The target is a CoA binding domain protein from Bacillota.

Target sequence: MFANDILKNNQTFAVIGVSPDPEKYSYRIFKRLLENGYQTYGISPRYENIDGIPIYPDLSSVPAKIEVAVFVVNPKIGATYVTQCQEAGVQYLWMQPGTYDDALIDTLSQSQIPYVLDCILQRCPEK

Starting binder sequence: SSEEREVLELLRKLARGFGFRELAEYIEEAIRRGVSVREVISVFRKYIKRPIPYLIDLLKLLRRIGRARPREAIREIEEFMERLT

The two are predicted to dock like this:
Amino acid sequence: MFANDILKNNQTFAVIGVSPDPEKYSYRIFKRLLENGYQTYGISPRYENIDGIPIYPDLSSVPAKIEVAVFVVNPKIGATYVTQCQEAGVQYLWMQPGTYDDALIDTLSQSQIPYVLDCILQRCPEK
Amino acid sequence: SSEEREVLELLRKLARGFGFRELAEYIEEAIRRGVSVREVISVFRKYIKRPIPYLIDLLKLLRRIGRARPREAIREIEEFMERLT
């Protein structure tokens, strides 16, 4: 499956929309990727730190080359990050449940960045 | 009805977003064939053969909307999708 290939063949992930609230999917996704050994960077304009881990305000501030951008924001906000992903040279976009509508899908298709509509929590087991 | 069709469209998006590609394709065809919302929900629930803990919320949603009128089901699904972000 394409989603499993992304997880198998890439190591550096950004999670767009991280939150310190452990009941939010974005927090669970962030921790899950870290637990599974991925080099994982959280992106949020609202937080500078989650559980002692630095959080970055945008993709350009991340001190690493991001291979996969995981979207955990609503479609309106997600649309604003597609250009950032293009400029950062992100290789794959990963759209979590609830993060896209038809307009955003059209935008993703036009960006020419490969993307999946899938769930990290389903593909990455708990440790 | 148009509300029932909208429920099925939302269910298709959920299935696709959770990586249930074959289920999403089934729902797309079910919409064209006029399959009932209840039948599609039944298939959706069976597709989740062994729920891991985070899928329990999805199963609870499916049970609620299976007992709800279409307009209420639309609201419930949309609220669930917003909580995912």
């Amino acid at each position: 499956m394409f989603a499993n290939d992304i997880l198998k063949n890439n190591q550096t992930f950004a999670v767009i929309g991280v939150s310190p609230d452990p009941e939010k999917y974005s927090y669970r996704i962030f921790k899950r990727l870290l637990e599974n050994g991925y080099q994982t960077y959280g992106i949020s304009p609202r937080y500078e730190n989650i559980d002692g881990i630095p959080i970055y305000p945008d993709l350009s501030s991340v001190p690493a080359k991001i291979e996969v951008a995981v979207f955990v924001v609503n479609p309106k906000i997600g649309a604003t990050y597609v250009t950032q992903c293009q400029e950062a040279g992100v290789q794959y976009l990963w759209m979590q449940p609830g993060t896209y509508d038809d307009a955003l899908i059209d935008t993703l298709s036009q960006s020419q960045i490969p993307y999946v509509l899938d769930c990290i929590l389903q593909r990455c087991p708990e440790k | 009805s148009s509300e029932e069709r909208e429920v099925l469209e939302l269910l298709r998006k959920l299935a696709r977003g959770f990586g249930f590609r074959e289920l999403a394709e089934y729902i797309e065809e079910a919409i064209r064939r006029g399959v009932s919302v209840r039948e599609v929900i039944s298939v959706f629930r069976k597709y989740i053969k062994r729920p891991i803990p985070y899928l329990i919320d999805l199963l609870k949603l499916l049970r609620r909307i299976g007992r709800a009128r279409p307009r209420e089901a639309i609201r419930e699904i949309e609220e669930f999708m917003e909580r995912l972000t």

All structures and outcomes here come from computational prediction, and none has been tested by experiment.

## Trial 1

With Gly17Phe, Gly19Lys and Leu84Arg in the binder, predicted affinity fell. Neither the starting design nor this variant could be placed reliably on the target, so no contact explained the difference. The starting design remained the baseline.

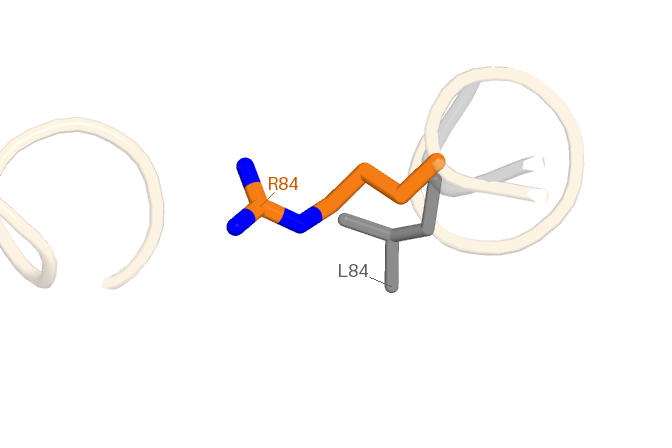
Leu84Arg, with the old binder laid onto the new pose and no target residue near enough to draw; close-ups show old side chains in gray, new ones in orange and target residues in blue. Each close-up shows one of several predicted models, with close polar atoms joined by dashes; the text counts only contacts that most of the models share.

## Trial 2

Phe20Val, in the loop after helix 1, and Leu84Gln, in helix 5, were together predicted to weaken binding. Both reduced hydrophobic surface, but the binder's placement was still too uncertain to connect that to the interface. The pair was dropped.

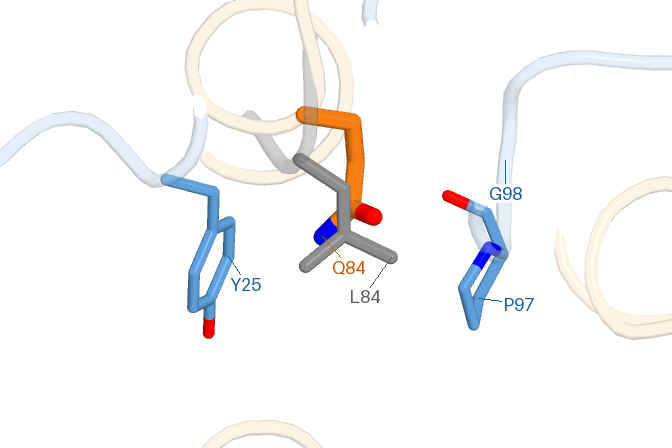
Leu84Gln with target Tyr25, Pro97 and Gly98.

## Trial 3

Pro51Met, Pro53Gly and Tyr54Pro decreased predicted affinity. They rearranged the prolines at the end of helix 3 and in the following loop, presumably altering the backbone's preferred shape. Again no dependable pose emerged, and the baseline stood.

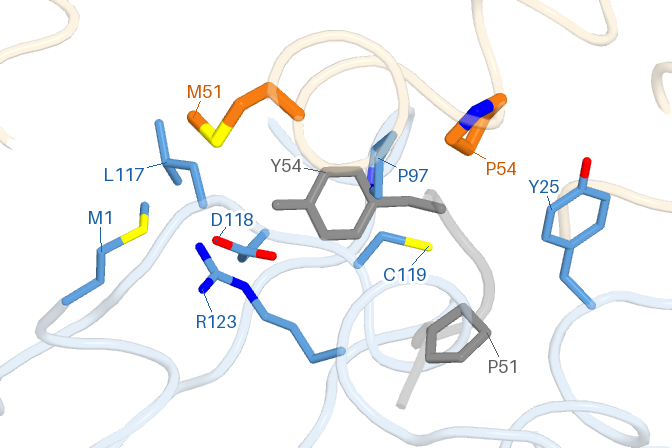
Tyr54Pro and Pro51Met, with the old binder laid onto the new pose, near target residues including Tyr25, Pro97 and Cys119.

## Trial 4

Lys13Met and Ile52Gly increased predicted affinity and became part of the baseline. The binder now had a defined pose, in which Met13 on helix 1 made no consistent target contact and Gly52 just grazed target Gln122. Glycine may have let its loop turn more easily against the target, though the two changes were never separated.

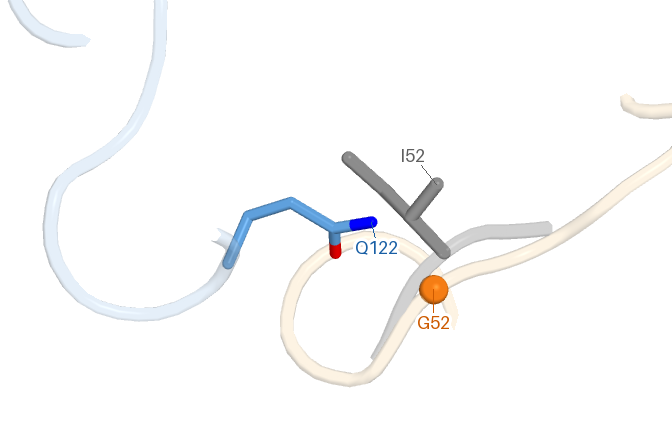
Ile52Gly with target Gln122, the old binder laid onto the new pose.

## Trial 5

Pro53Phe, in the same loop, was predicted to strengthen binding and was kept. The proline had brushed target Leu121 and Gln122, whereas the phenylalanine found no lasting partner. Elsewhere, binder Phe18 settled against target Cys119 and binder Tyr54 against target Pro125. Binder Arg16 lost its salt bridge to target Asp102, and binder Gly17 and Gly19 lost hydrogen bonds to target Gly98 and Tyr100, respectively. The benefit seemed indirect, perhaps from freeing the loop of proline's constraint.

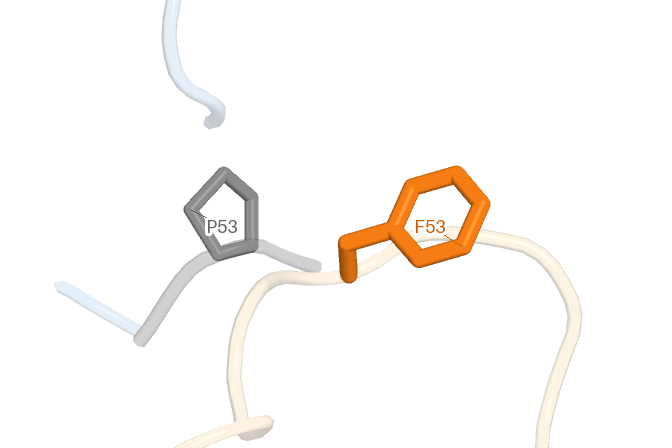
Pro53Phe, with the old binder laid onto the new pose and no target residue in drawing range.

## Trial 6

Predicted affinity fell with Glu82Phe in helix 5, and the change was discarded. The backbone hydrogen bond to target Lys24 survived, and binder Arg83 gained packing against target Glu23, so the contacts did not explain the decline. An acid may simply suit the neighborhood of that lysine better than an aromatic ring.

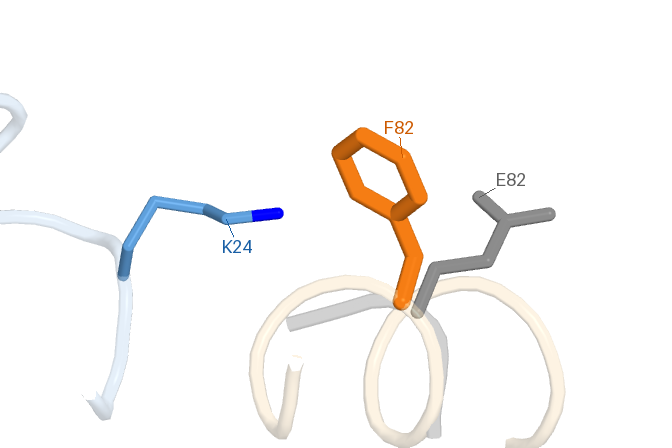
Glu82Phe with target Lys24.

## Trial 7

Arg83Phe, one residue along, was predicted to diminish binding. Its main chain still hydrogen-bonded to that of target Tyr25, and binder Arg16 recovered its salt bridge with target Asp102. However, binder Phe18 and Tyr54 came away from target Cys119 and Pro125, suggesting that the whole binder had shifted. Arg83 stayed.

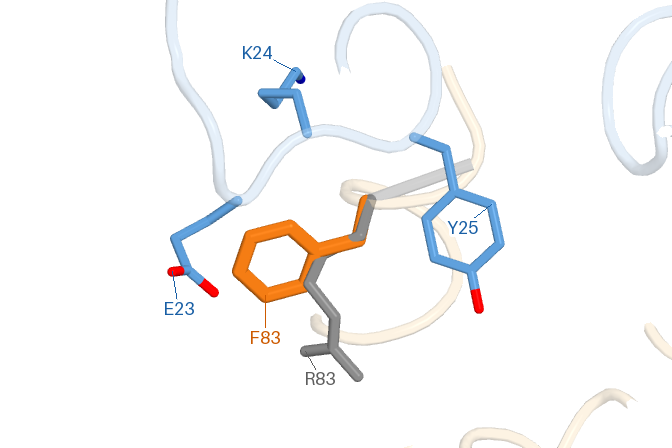
Arg83Phe with target Glu23, Lys24 and Tyr25.

## Trial 8

Gly17Pro in helix 1 lowered predicted affinity sharply and was rejected. The glycine backbone had hydrogen-bonded to target Tyr100; with proline, the binder had no reliable placement at all. Proline lacks an amide hydrogen and cannot adopt many of glycine's conformations, so it probably distorted a stretch that met the target through its main chain.

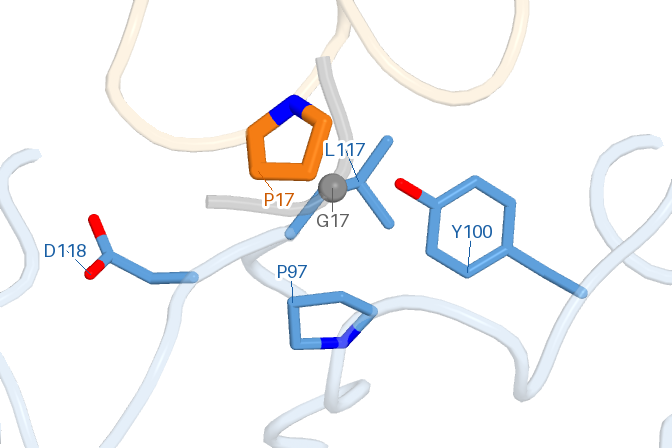
Gly17Pro with target Pro97, Tyr100, Leu117 and Asp118.

## Trial 9

Predicted affinity decreased when helix 4 received Asp57Tyr. The aspartate had made a hydrogen bond to target Tyr25 and a salt bridge with target Arg28, and tyrosine replaced neither. Binder Phe53 now lay against target Arg28, and binder Tyr54 moved from target Pro125 to Tyr25, while binder Arg83 lost its main-chain bond to that tyrosine. The new packing apparently could not make up for a well-placed carboxylate, and Asp57 was retained.

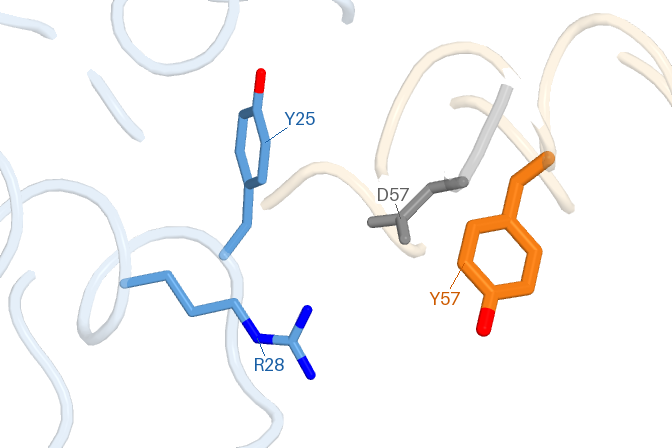
Asp57Tyr with target Tyr25 and Arg28.

## Trial 10

Phe18Lys, Arg83Tyr and Leu84Gln were predicted to weaken binding greatly and were set aside. In the baseline, binder Phe18 rested on target Pro97 and Cys119, binder Leu84 on target Tyr25 and Pro97, and binder Arg83 bonded to the target Tyr25 backbone. The variant had no trustworthy pose. Bringing polar side chains onto this hydrophobic patch was a plausible cause, though no change was isolated.

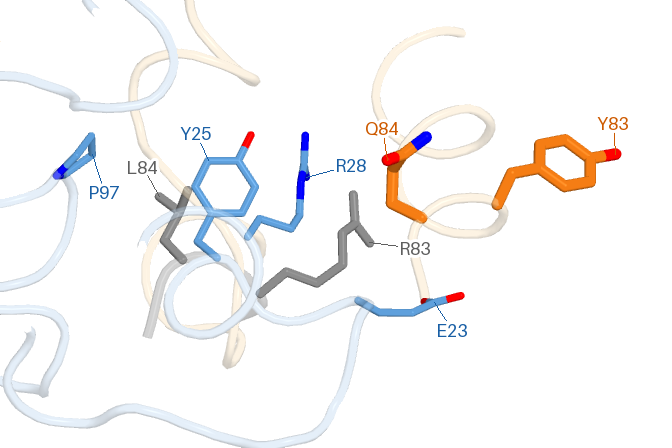
Leu84Gln and Arg83Tyr, laid onto the earlier design's pose, with target Glu23, Tyr25, Arg28 and Pro97.

## Trial 11

Predicted affinity rose with Pro51Leu in helix 3 and Lys60Asn and Gly66Ala in helix 4, and all three entered the baseline. None of these positions touched the target consistently, before or after. Yet binder Gly17 and Gly19 regained their hydrogen bonds to target Gly98 and Tyr100, and binder Asp57 added packing against target Tyr25. Binder Phe18 and Tyr54 left target Cys119 and Pro125, so those contacts appeared dispensable. Leucine and alanine generally suit helices better than proline and glycine, and may have steadied the fold.

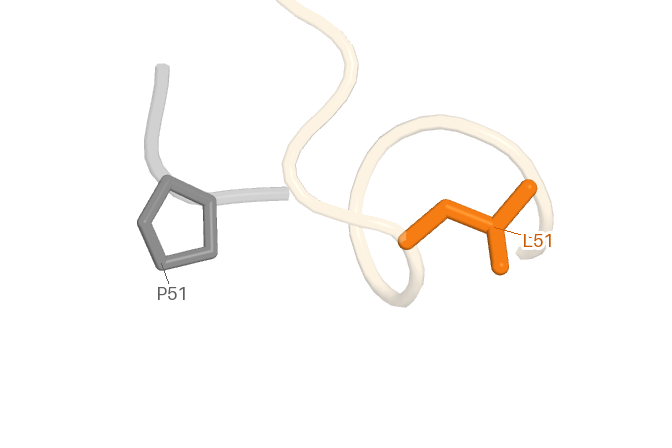
Pro51Leu, with the old binder laid onto the new pose and no target residue close enough to show.

## Trial 12

Phe53Arg, Tyr54Ile and Leu84Gly brought a large fall in predicted affinity, leaving the baseline as it was. Binder Phe53 had by now come to lie against target Gln122, which also hydrogen-bonded to the binder Tyr54 backbone, while binder Leu84 leaned on target Tyr25. Disturbing the loop and stripping the leucine side chain at once may explain why the pose became uncertain.

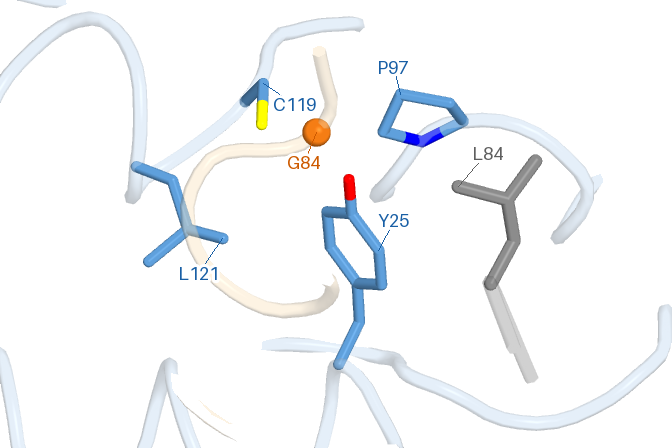
Leu84Gly, laid onto the earlier design's pose, with target Tyr25, Pro97, Cys119 and Leu121.

## Trial 13

Leu23Val, Arg45Glu and Ile56Glu, in helices 2, 3 and 4, were predicted to boost binding and were carried forward. None of these positions engaged the target steadily in either design, and the only contact difference was that binder Arg83 stopped packing against target Tyr25. The contacts offered no explanation, although the glutamates made this basic binder less positive, which may have helped.

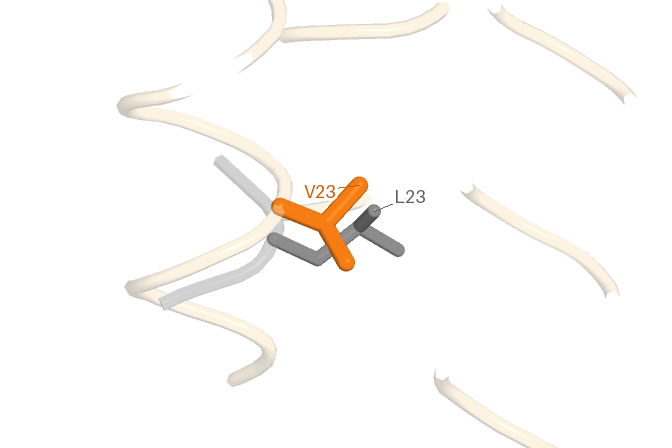
Leu23Val, with no target residue near enough to draw.

## Trial 14

Predicted affinity fell steeply with Phe18Tyr and Arg75Glu, and neither was kept. Tyr18 still sat on target Pro97, and position 75 in helix 5 remained out of steady contact. The differences lay in the loop: binder Gly52 and Tyr54 lost their backbone hydrogen bonds to target Gln122, binder Leu55 slid from target Leu121 to Gln122, and binder Phe53 met target Arg123. The added hydroxyl may have nudged the binder out of register, but the charge reversal could also have contributed.

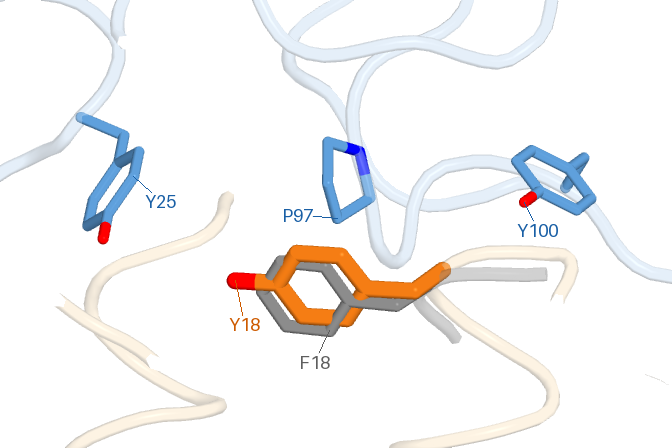
Phe18Tyr with target Tyr25, Pro97 and Tyr100.

## Trial 15

On its own, Tyr54Pro was predicted to weaken binding, so the tyrosine stayed. The backbone hydrogen bond to target Gln122 disappeared, as might be expected on removing the amide hydrogen, and so did the one from binder Gly52. Farther off, binder Gly17 and Gly19 lost bonds to target Gly98 and Tyr100, although binder Arg16 gained a backbone bond to the latter. The loop's shape seemed to influence how helix 1 was seated.

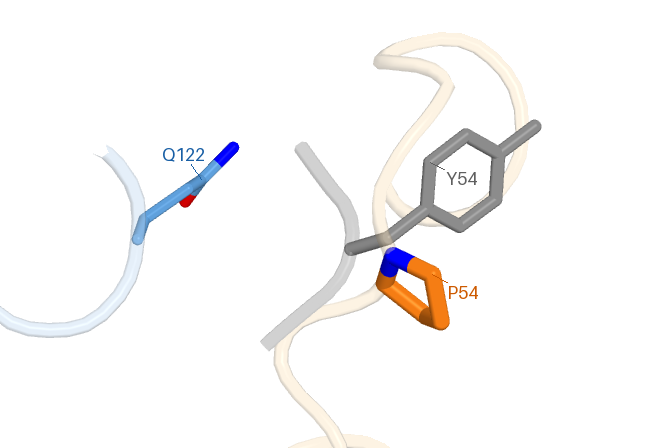
Tyr54Pro with target Gln122.

## Trial 16

Arg16Lys and Phe53Asp decreased predicted affinity and were dropped. Binder Arg16 had formed a salt bridge with target Asp102, whereas the shorter lysine only skimmed target Tyr100. Asp53 traded packing against target Gln122 for a backbone hydrogen bond to it and a salt bridge with target Arg123, while binder Gly52 lost its bond to that glutamine. The new ion pair apparently did not offset these losses.

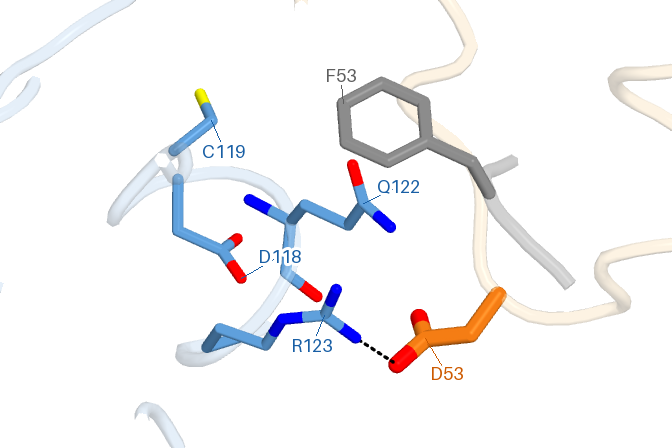
Phe53Asp with target Asp118, Cys119, Gln122 and Arg123.

## Trial 17

Gly17Tyr, Asp57Gln and Thr85Glu were predicted to diminish binding markedly, and the baseline held. Binder Gly17 had bonded to target Gly98 and Tyr100, binder Asp57 to target Tyr25 and Arg28, and the terminal Thr85 had nestled against target Val72 and Val73. No reliable pose remained. Added bulk at the glycine, a neutralized acid or a new charge beside the valines could each have been responsible.

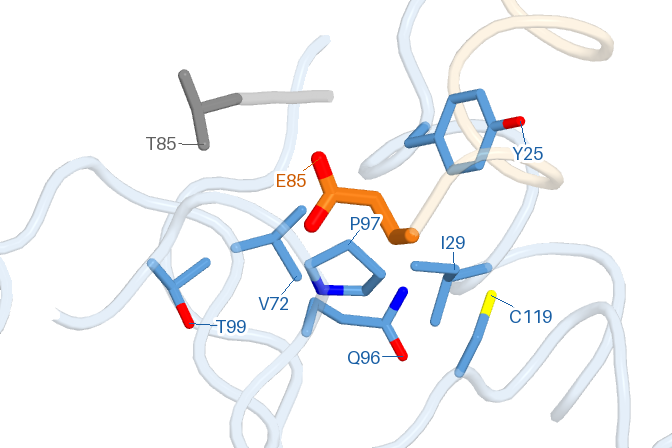
Thr85Glu, laid onto the earlier design's pose, with target residues including Tyr25, Val72 and Pro97.

## Trial 18

Phe18Tyr, Asp57Glu and Leu84Met, all conservative, caused a large decrease in predicted affinity and were discarded. Tyr18 and Met84 stayed on target Pro97, and Tyr18 added a backbone hydrogen bond to target Tyr100. Glu57 kept its polar bonds to target Tyr25 and Arg28. However, neither Glu57 nor Met84 lay against that tyrosine, though binder Arg83 now did. As in trial 14, binder Gly52 and Tyr54 released target Gln122, and binder Leu55 left target Leu121. That repetition pointed to the shared Phe18Tyr, without proving it responsible.

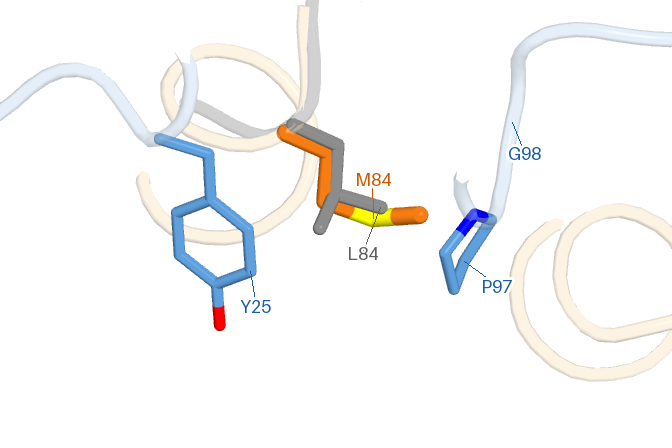
Leu84Met with target Tyr25, Pro97 and Gly98.

## Trial 19

With Glu82Arg, Leu84Val and Thr85Tyr, predicted affinity fell a long way, and the changes were rejected. The binder's C-terminal end had bonded to target Lys24 and fitted against target Tyr25, Pro97, Val72 and Val73, but the variant could not be placed with confidence. Possible causes were a positive charge near the lysine, a shorter side chain at 84 and crowding at 85.

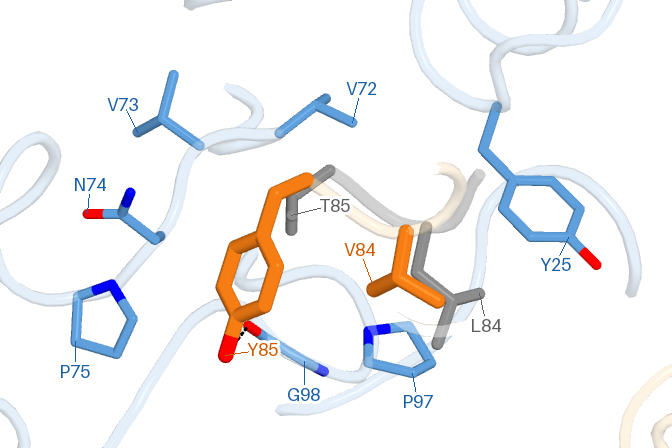
Thr85Tyr and Leu84Val with target residues including Tyr25, Val72, Val73 and Pro97.

## What the target wants

The best design came from trial 13 and combined the changes from trials 4, 5, 11 and 13. Its interface was confidently modelled, and its predicted affinity was far above that of the start.

Final binder sequence: SSEEREVLELLRMLARGFGFREVAEYIEEAIRRGVSVREVISVFEKYIKRLGFYLEDLLNLLRRIARARPREAIREIEEFMERLT

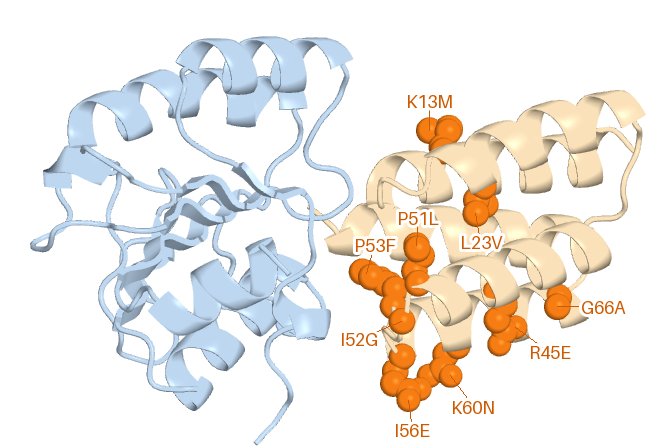
The final complex, with the target in pale blue, the binder in pale orange and side chains that differ from the start as orange spheres.

At the end of binder helix 1, the predictions favor Arg16 for reaching target Asp102, Phe18 over target Pro97, and glycines at 17 and 19, whose backbones meet target Gly98 and Tyr100. In the binder's loop, they favor Gly52, Phe53, Tyr54 and Leu55 gathered around target Gln122, largely through main-chain bonds, with the leucine covering target Tyr25 and Leu121. Binder position 57 appears to need a short acid for target Tyr25 and Arg28.

At the binder's C-terminus, they favor Glu82 and Arg83 along target Glu23 to Tyr25, hydrophobic Leu84 against target Tyr25 and Pro97, and small Thr85 beside target Val72 and Val73.

Single changes argue against proline at binder positions 17, 53 and 54, and against aromatic replacements at 57, 82 and 83. Combined changes suggest, less firmly, avoiding polar groups at 18 and departures from leucine at 84. Most retained changes made no steady target contact, so the predictions also favor tuning the scaffold while preserving these anchors.